Interviewer: The target is a CPBP family intramembrane metalloprotease from an unclassified Okeania, possibly just one domain of it: MVLWSFLAMFFAPLIEEFFFRGVVLQKWVVKWGIKTGIIASSLFFALYHFRYDIIPLFISGLIYSILYFKNNNLISPIISHFFYNTLVAILNGIDFFLTPETERNTFMSVETYQNYIQSLLSQRIFLIAVSAPFVIYFIYKNFPKNHAIIPYYANSAKIHETS

The starting design is a 64-residue minibinder: MTEEERKELNREIRILLGVPPSDDPPTIDEVIDVIKSIDPSDIIIGVLLDLIADVLISGKLPPV

Backbone model:
């Protein structure tokens, strides 16, 4: 595993969560309300990455914002983000070891190749159909209401209780 | 950076992390206490949902 992978696993989640949840989300929920702030900051998080796969990054932004509001701390989204990056690095490492050779390549007729591609599409559609309800349910069930206490203010109020 | 700016930064960081407010930097023990307060299922569910979203859109298909 290269040094850049370790830096990405550890420091990127820390920096990104402080910026996107600590600064952007915080300012935007105060300015525009909780729902708009979460959606807008999550979209900004996705667009900032300059990648065509905006939808998964947007969903990640929603998840990290929900964790921030649910736990009233930046530590929960930082940890979740860190473990996700680590899991992805591990899965990519496993994939690399499981596909080490060009000797797995076999001659395929046009018909066999078309059947293989079709099975990959069917597999992907099946995974989407099975998994999407869980993602939608979690986000719908746990999305903060507009009257929720903003974590920054909840934590600031604790000063007066413990002094 | 002035002394007052450093103290304010420490307070802001503590508030964001969910650590009790103070002029001092957060200690490792204080961060660990916050970690202990987090329901592990929230972290596990968050990681799984991230993975599901990534697989759905990134299209990590088996090698040909």
């Amino acid at each position: 595993m290269v040094l850049w992978s370790f830096l990405a696993m550890f420091f990127a989640p820390l920096i990104e969560e402080f910026f996107f949840r600590g600064v952007v989300l915080q300012k935007w929920v105060v300015k525009w309300g909780i729902k708009t702030g979460i959606i807008a900051s999550s979209l900004f998080f996705a667009l900032y990455h300059f990648r065509y796969d905006i939808i998964p990054l947007f969903i990640s932004g929603l998840i990290y914002s929900i964790l921030y509001f649910k736990n009233n701390n930046l530590i929960s989204p930082i940890i979740s983000h860190f473990f996700y990056n680590t899991l992805v690095a591990i899965l990519n490492g496993i994939d690399f070891f499981l596909t080490p050779e060009t000797e797995r390549n076999t001659f395929m007729s046009v018909e066999t190749y078309q059947n293989y591609i079709q099975s990959l599409l069917s597999q992907r559609i099946f995974l989407i159909a099975v998994s999407a309800p869980f993602v939608i349910y979690f986000i719908y069930k746990n999305f903060p209401k507009n009257h929720a206490i903003i974590p920054y203010y909840a934590n600031s109020a604790k000063i007066h209780e413990t002094s | 950076m002035t002394e007052e700016e450093r103290k304010e930064l420490n307070r802001e960081i503590r508030i964001l992390l969910g650590v009790p407010p103070s002029d001092d930097p957060p200690t490792i023990d204080e961060v660990i206490d916050v970690i202990k307060s987090i329901d592990p299922s929230d972290i596990i569910i968050g990681v799984l949902l991230d993975l599901i979203a990534d697989v759905l859109i990134s299209g990590k298909l088996p090698p040909v």

Where does it sit?

Designer: On a mostly helical, largely hydrophobic surface. The binder's first helix lies against target F18, L74 and Y152, and its second against target I75 and I79. Its third runs past target S80, Y84, V135 and F138 toward P56, meeting polar groups such as S60, Y64 and K70 along the way. Every structure and outcome here is computed, and none is measured. Each candidate makes changes to the binder and is compared with the parent, the best design so far.

Interviewer: Take E12A, L17R and L49D. E12 hydrogen-bonds to target Y152, L17 rests on target F18 and I75, and L49 on target V135 and F138. What happens?

Designer: The candidate scores far below the parent, and no reliable pose emerges. Putting charges on hydrophobic patches is probably costly, though the lost hydrogen bond may matter too.

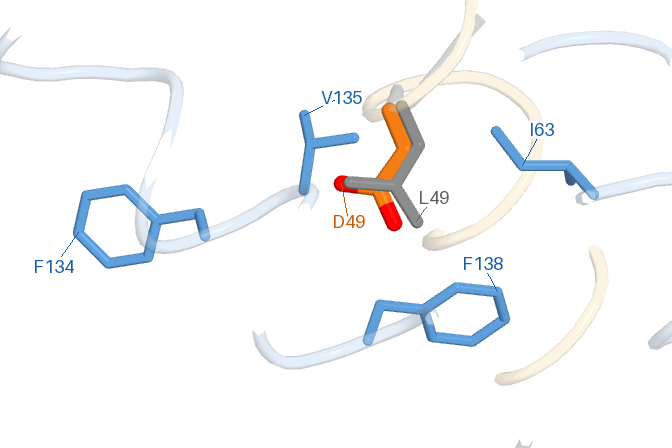
L49D beside target V135 and F138, with the old side chain gray, the new one orange and target residues blue. Each close-up shows one of several predicted models, with close polar atoms joined by dashes; the discussion ignores those that don't recur across predictions.

Interviewer: What about I35L, I43V and A53G? I35 touches target I79, I43 sits among target S76, I79, S80 and F83, and A53 meets target P56 and I59.

Designer: That is predicted to bind more weakly. L35 adds target I75, but V43 loses target S76 and F83, and G53 only grazes target P56. The smaller side chains likely leave gaps, and glycine can loosen a helix.

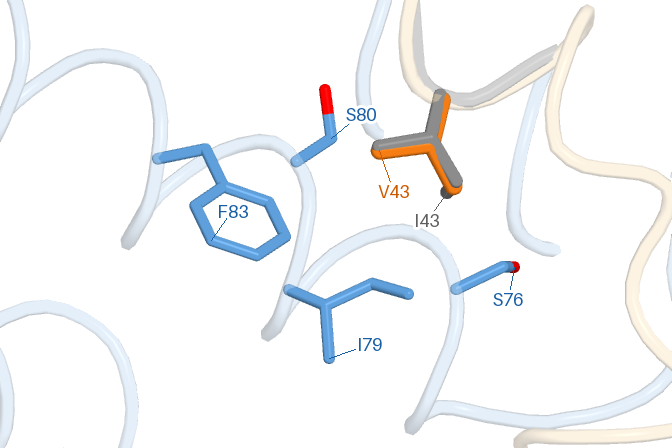
I43V with target S76, I79, S80 and F83.

Interviewer: And L16Y with I38V? L16 lies against target F18, G22 and L74, and I38 against target I75 and S76.

Designer: It scores below the parent. Y16 adds target Y152 and a hydrogen bond to the target G22 backbone, but V38 loses target I75, and binder I13 leaves target F18. The lost packing may outweigh the new bond.

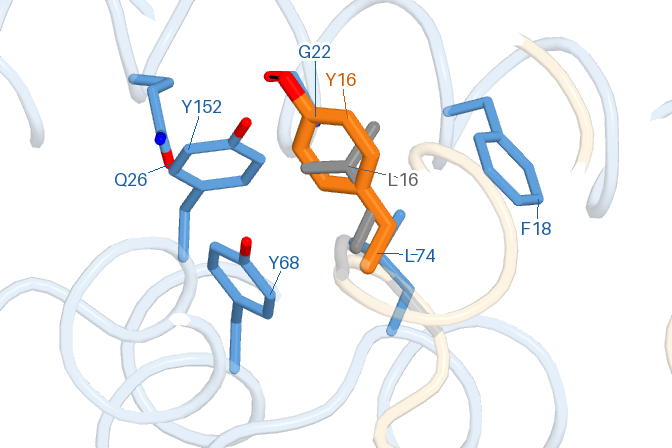
L16Y near target F18, G22, L74 and Y152.

Interviewer: Consider G18A, D50N and D54E. G18 only brushes the target around N73. D50 hydrogen-bonds to target S60 and Y64, and D54 to target Y84, close to target D53.

Designer: This is predicted to bind more tightly and becomes the parent. A18 rests on target N73, N50 keeps the bond to target S60, and E54 forms a salt bridge with target R51. Relieving the repulsion from target D53 may help, as may a neutral residue at 50, but neither is tested alone.

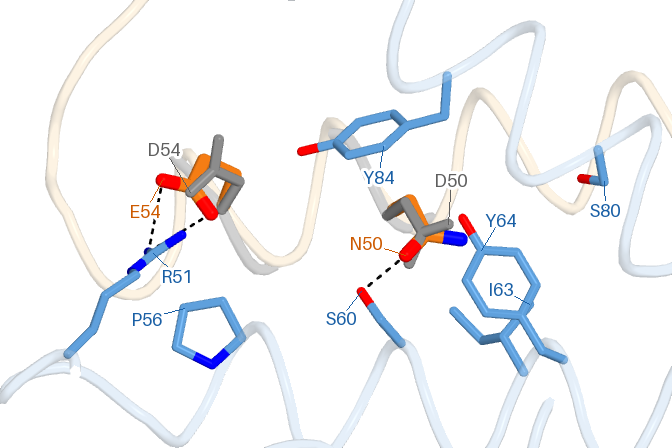
D50N and D54E with target R51, S60, Y64 and Y84.

Interviewer: From there, A18R, V34F and A53G? A18 touches target N73, V34 touches target N73 and I75, and A53 meets target I59.

Designer: The score falls far below the parent's, with no dependable pose to inspect. Two bulky residues may crowd the area around target N73, while glycine again removes packing at 53.

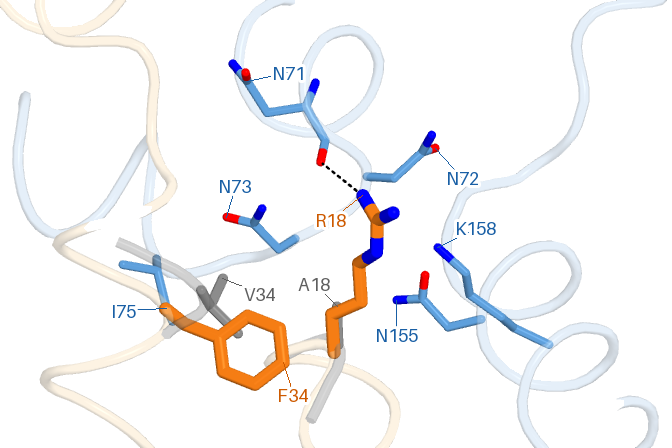
A18R and V34F near target N73 and I75.

Interviewer: How about E12Y, V34L and A53P? The old residues contact target Y152, target N73 and I75, and target I59, respectively.

Designer: They are predicted to bind far more weakly. Y12 trades its hydrogen bond to target Y152 for one to the target G22 backbone, and L34 loses target N73. P53 touches target P56 and I59, but proline lacks the backbone hydrogen a helix needs, so I suspect strain.

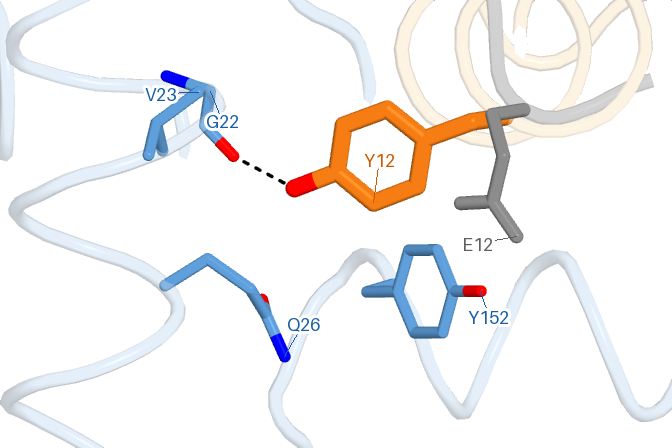
E12Y with target G22 and Y152.

Interviewer: What do I13K, L16M and L17Q do? All the old side chains lie on target F18, with L16 also reaching target L74 and L17 target I75.

Designer: They score far below the parent and yield no trustworthy pose. Lysine and glutamine are probably poor covers for that aromatic, hydrophobic patch.

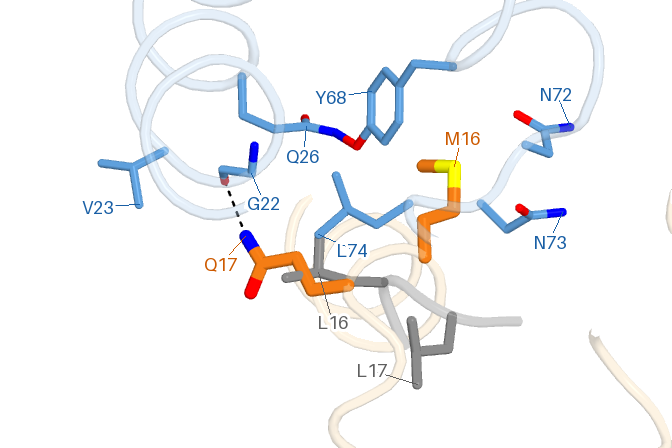
L16M and L17Q near target G22, N73 and L74.

Interviewer: Then L16V, N50Y and I52L? L16 touches target F18, G22 and L74, N50 bonds to target S60, and I52 meets target S131 and V135.

Designer: Predicted binding is weaker. The pose shifts: V16 loses target G22, Y50 leaves target S60 for Y84, L87, V88 and L91, and L52 moves to target I59. Tyrosine may be too large for the polar spot at 50.

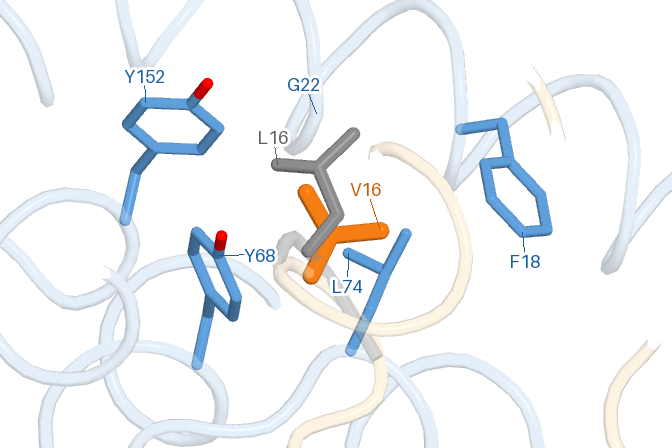
L16V with target F18, G22 and L74.

Interviewer: And D42H with V47R? D42 forms a salt bridge with target K70 and a hydrogen bond with N71. V47 nestles against target S80, F83 and Y84.

Designer: The pair scores far below the parent, and the binder has no convincing placement. Histidine gives up the negative charge, and arginine likely forces a long, charged side chain into a snug space.

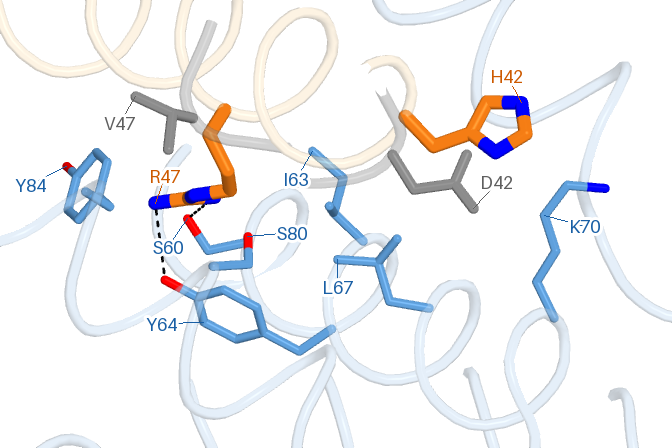
V47R and D42H among target K70, S80 and Y84.

Interviewer: What of G46L and E54W? G46 is barely in reach of target I63, L67 and S80, and E54 pairs with target R51.

Designer: This candidate is predicted to bind more weakly. L46 reaches target I63 and F138, and W54 trades the salt bridge for target P56 and L57. Binder I43 loses its contact with target I79 and its backbone bond to S80, so the added bulk may displace the helix.

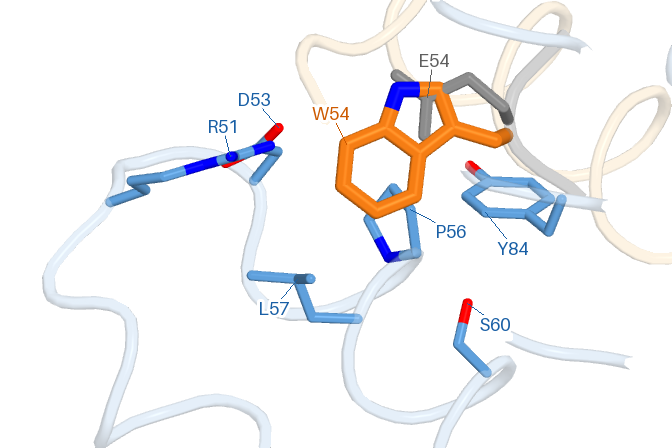
E54W near target R51, P56 and L57.

Interviewer: Suppose the changes are L17I, L49I and G59L. L17 touches target F18 and I75, L49 touches target V135 and F138, and G59 skims target R124.

Designer: It scores about level with the parent, which stays. Both isoleucines keep the old contacts, I49 adds target I63, and L59 still hardly meets the target. Similar hydrophobic residues seem tolerated at 17 and 49.

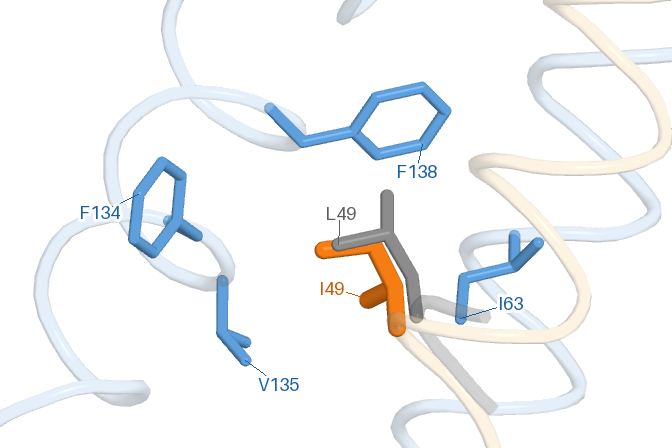
L49I with target I63, V135 and F138.

Interviewer: How do E54L and P62G fare? E54 has its salt bridge to target R51, and P62 has no consistent partner.

Designer: They score above the parent, and both carry forward. L54 lies against target P56, L57 and Y84, the G62 backbone hydrogen-bonds to target Y84, and binder N50 now bonds to target Y64. Leucine may fill that hollow well, or glycine may let the tail settle.

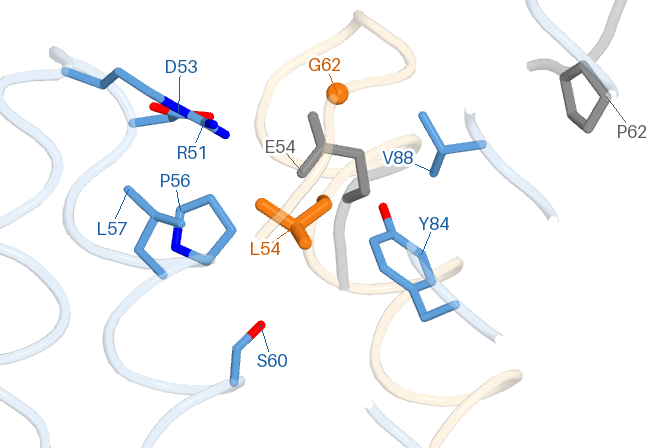
E54L and P62G with target P56, L57 and Y84.

Interviewer: Now I38Y, D42W and L54V? I38 touches target I75 and S76, D42 holds target K70 and N71, and L54 meets target P56, L57 and Y84.

Designer: Binding is predicted to be far weaker. Y38 moves to target N71, V54 keeps only target Y84, and W42 spreads across target L67, K70, F138 and N142 without the salt bridge. That broad contact apparently cannot make up for the losses.

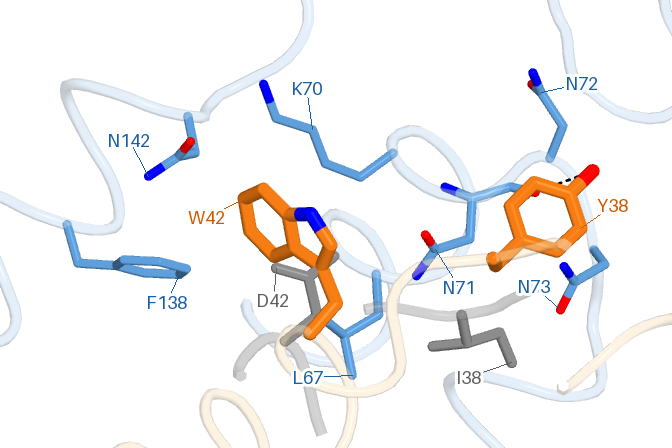
D42W and I38Y near target K70, N71 and F138.

Interviewer: What about L16N, L49I and G59I? L16 contacts target F18, G22 and L74, L49 contacts target V135 and F138, and G59 is at the edge of target R124.

Designer: That scores far below the parent. N16 hydrogen-bonds to target Y68 but leaves F18 and G22. I49 again adds target I63, and I59 stays peripheral. Similar changes at 49 and 59 appeared in a level candidate, so the polar residue at 16 is the main suspect.

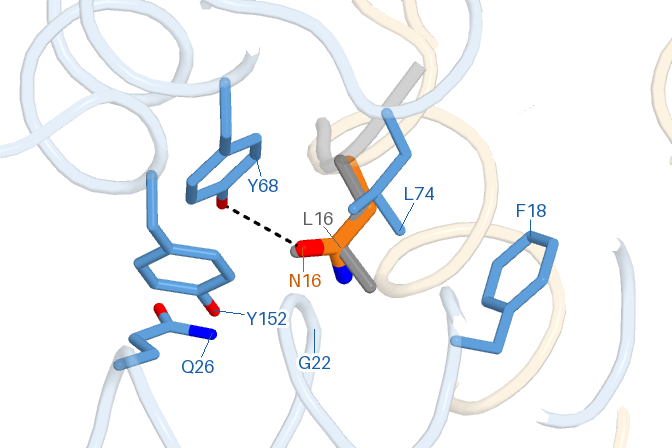
L16N with target F18, G22, Y68 and L74.

Interviewer: And N50Q, A53I and L61I? N50 bonds to target S60 and Y64, A53 touches target P56 and I59, and L61 meets target V88, L91 and N92.

Designer: The prediction is weaker binding. Q50 keeps both bonds and I53 adds target V135, but I61 retains only target L91. Binder D42 and I43 also lose hydrogen bonds, so larger residues may nudge the helix while the tail loses its hold.

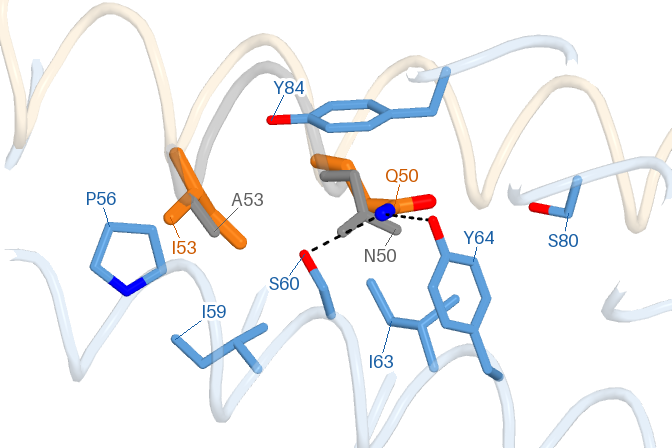
N50Q and A53I with target P56, I59, S60 and Y64.

Interviewer: Take L54E with L56F. L54 rests on target P56, L57 and Y84, and L56 on target L127.

Designer: Predicted binding is essentially unchanged, and the parent stays. E54 restores the salt bridge with target R51, and F56 adds target S131. Either both residues suit 54, or the two changes offset each other.

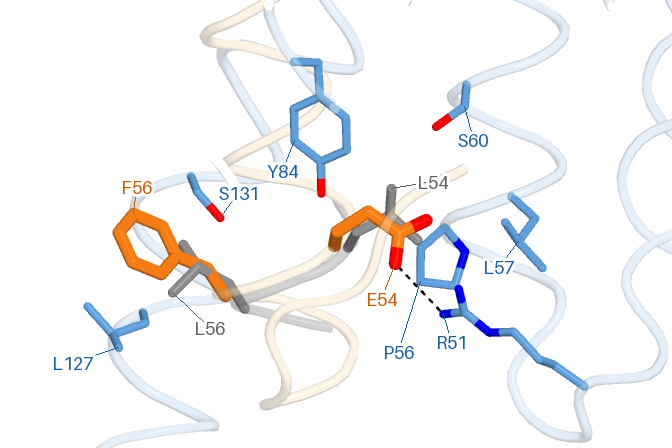
L54E and L56F with target R51, Y84, L127 and S131.

Interviewer: What follows from V47A, I57M and V64S? V47 touches target S80, F83 and Y84, I57 touches target P56, and V64 sits among target F45, S60, H81 and Y84.

Designer: The candidate scores far below the parent. M57 adds target I55 and I59, and S64 gains hydrogen bonds to target Y64 and H81, but A47 and S64 both pack less extensively. Underfilled hollows are a possible cause, though the contacts hardly explain so large a drop.

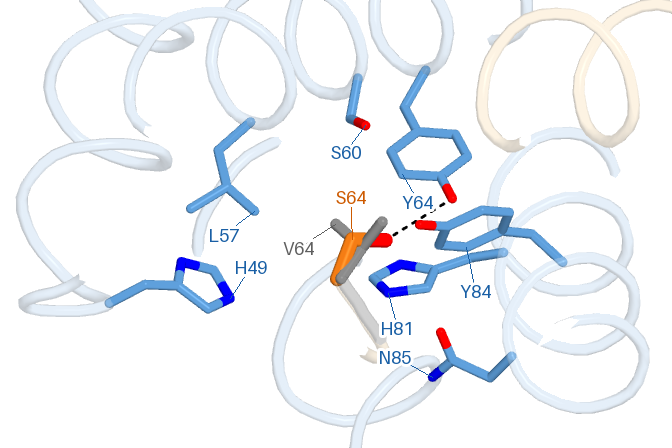
V64S near target S60, Y64, H81 and Y84.

Interviewer: And P21D, L51Y and L56F? P21 touches target I159, L51 target Y84, and L56 target L127.

Designer: This is predicted to bind more tightly and becomes the parent. D21 and Y51 keep the same partners, F56 adds target S131, and binder N50 packs against target Y64. The aromatic rings may cover the surface better, but these modest differences don't single out a cause.

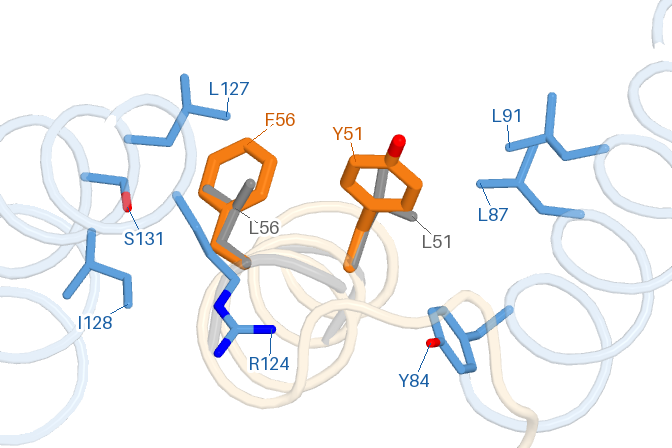
L56F and L51Y with target Y84, L127 and S131.

Interviewer: Which design is best overall?

Designer: That one, which scores far above the start and has a confidently predicted interface. It carries G18A, P21D, D50N, L51Y, D54L, L56F and P62G: MTEEERKELNREIRILLAVPDSDDPPTIDEVIDVIKSIDPSDIIIGVLLNYIALVFISGKLGPV

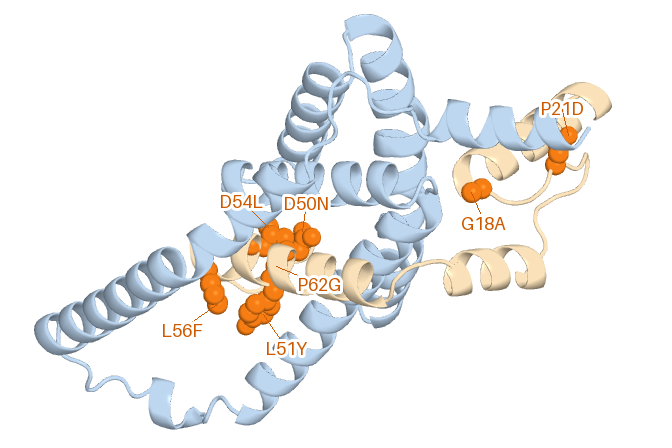
The whole final complex, with the target pale blue, the binder pale orange and side chains that differ from the start as orange spheres.

Interviewer: So what does this target want from a binder?

Designer: The predictions favor hydrophobic residues at binder 13, 16 and 17 around target F18, with leucine at 16, and moderately sized ones at 34, 35 and 38 along target I75 and I79. On the third helix, they favor I43 and V47 near target S80 and F83, leucine or isoleucine at 49, and small residues at 46 and 53. Leucine or glutamate fits at 54, and aromatics fit at 51 and 56. In the tail, they favor G62, with L61 and V64 packed against the target.

The favored polar residues have specific partners: binder E12 with target Y152, D42 with target K70, and N50 with target S60. Since the changes came in groups, each single preference is an inference. The predictions argue against charges on hydrophobic patches, glycine or proline at 53, bulk in tight spaces, and giving up close packing for an extra hydrogen bond.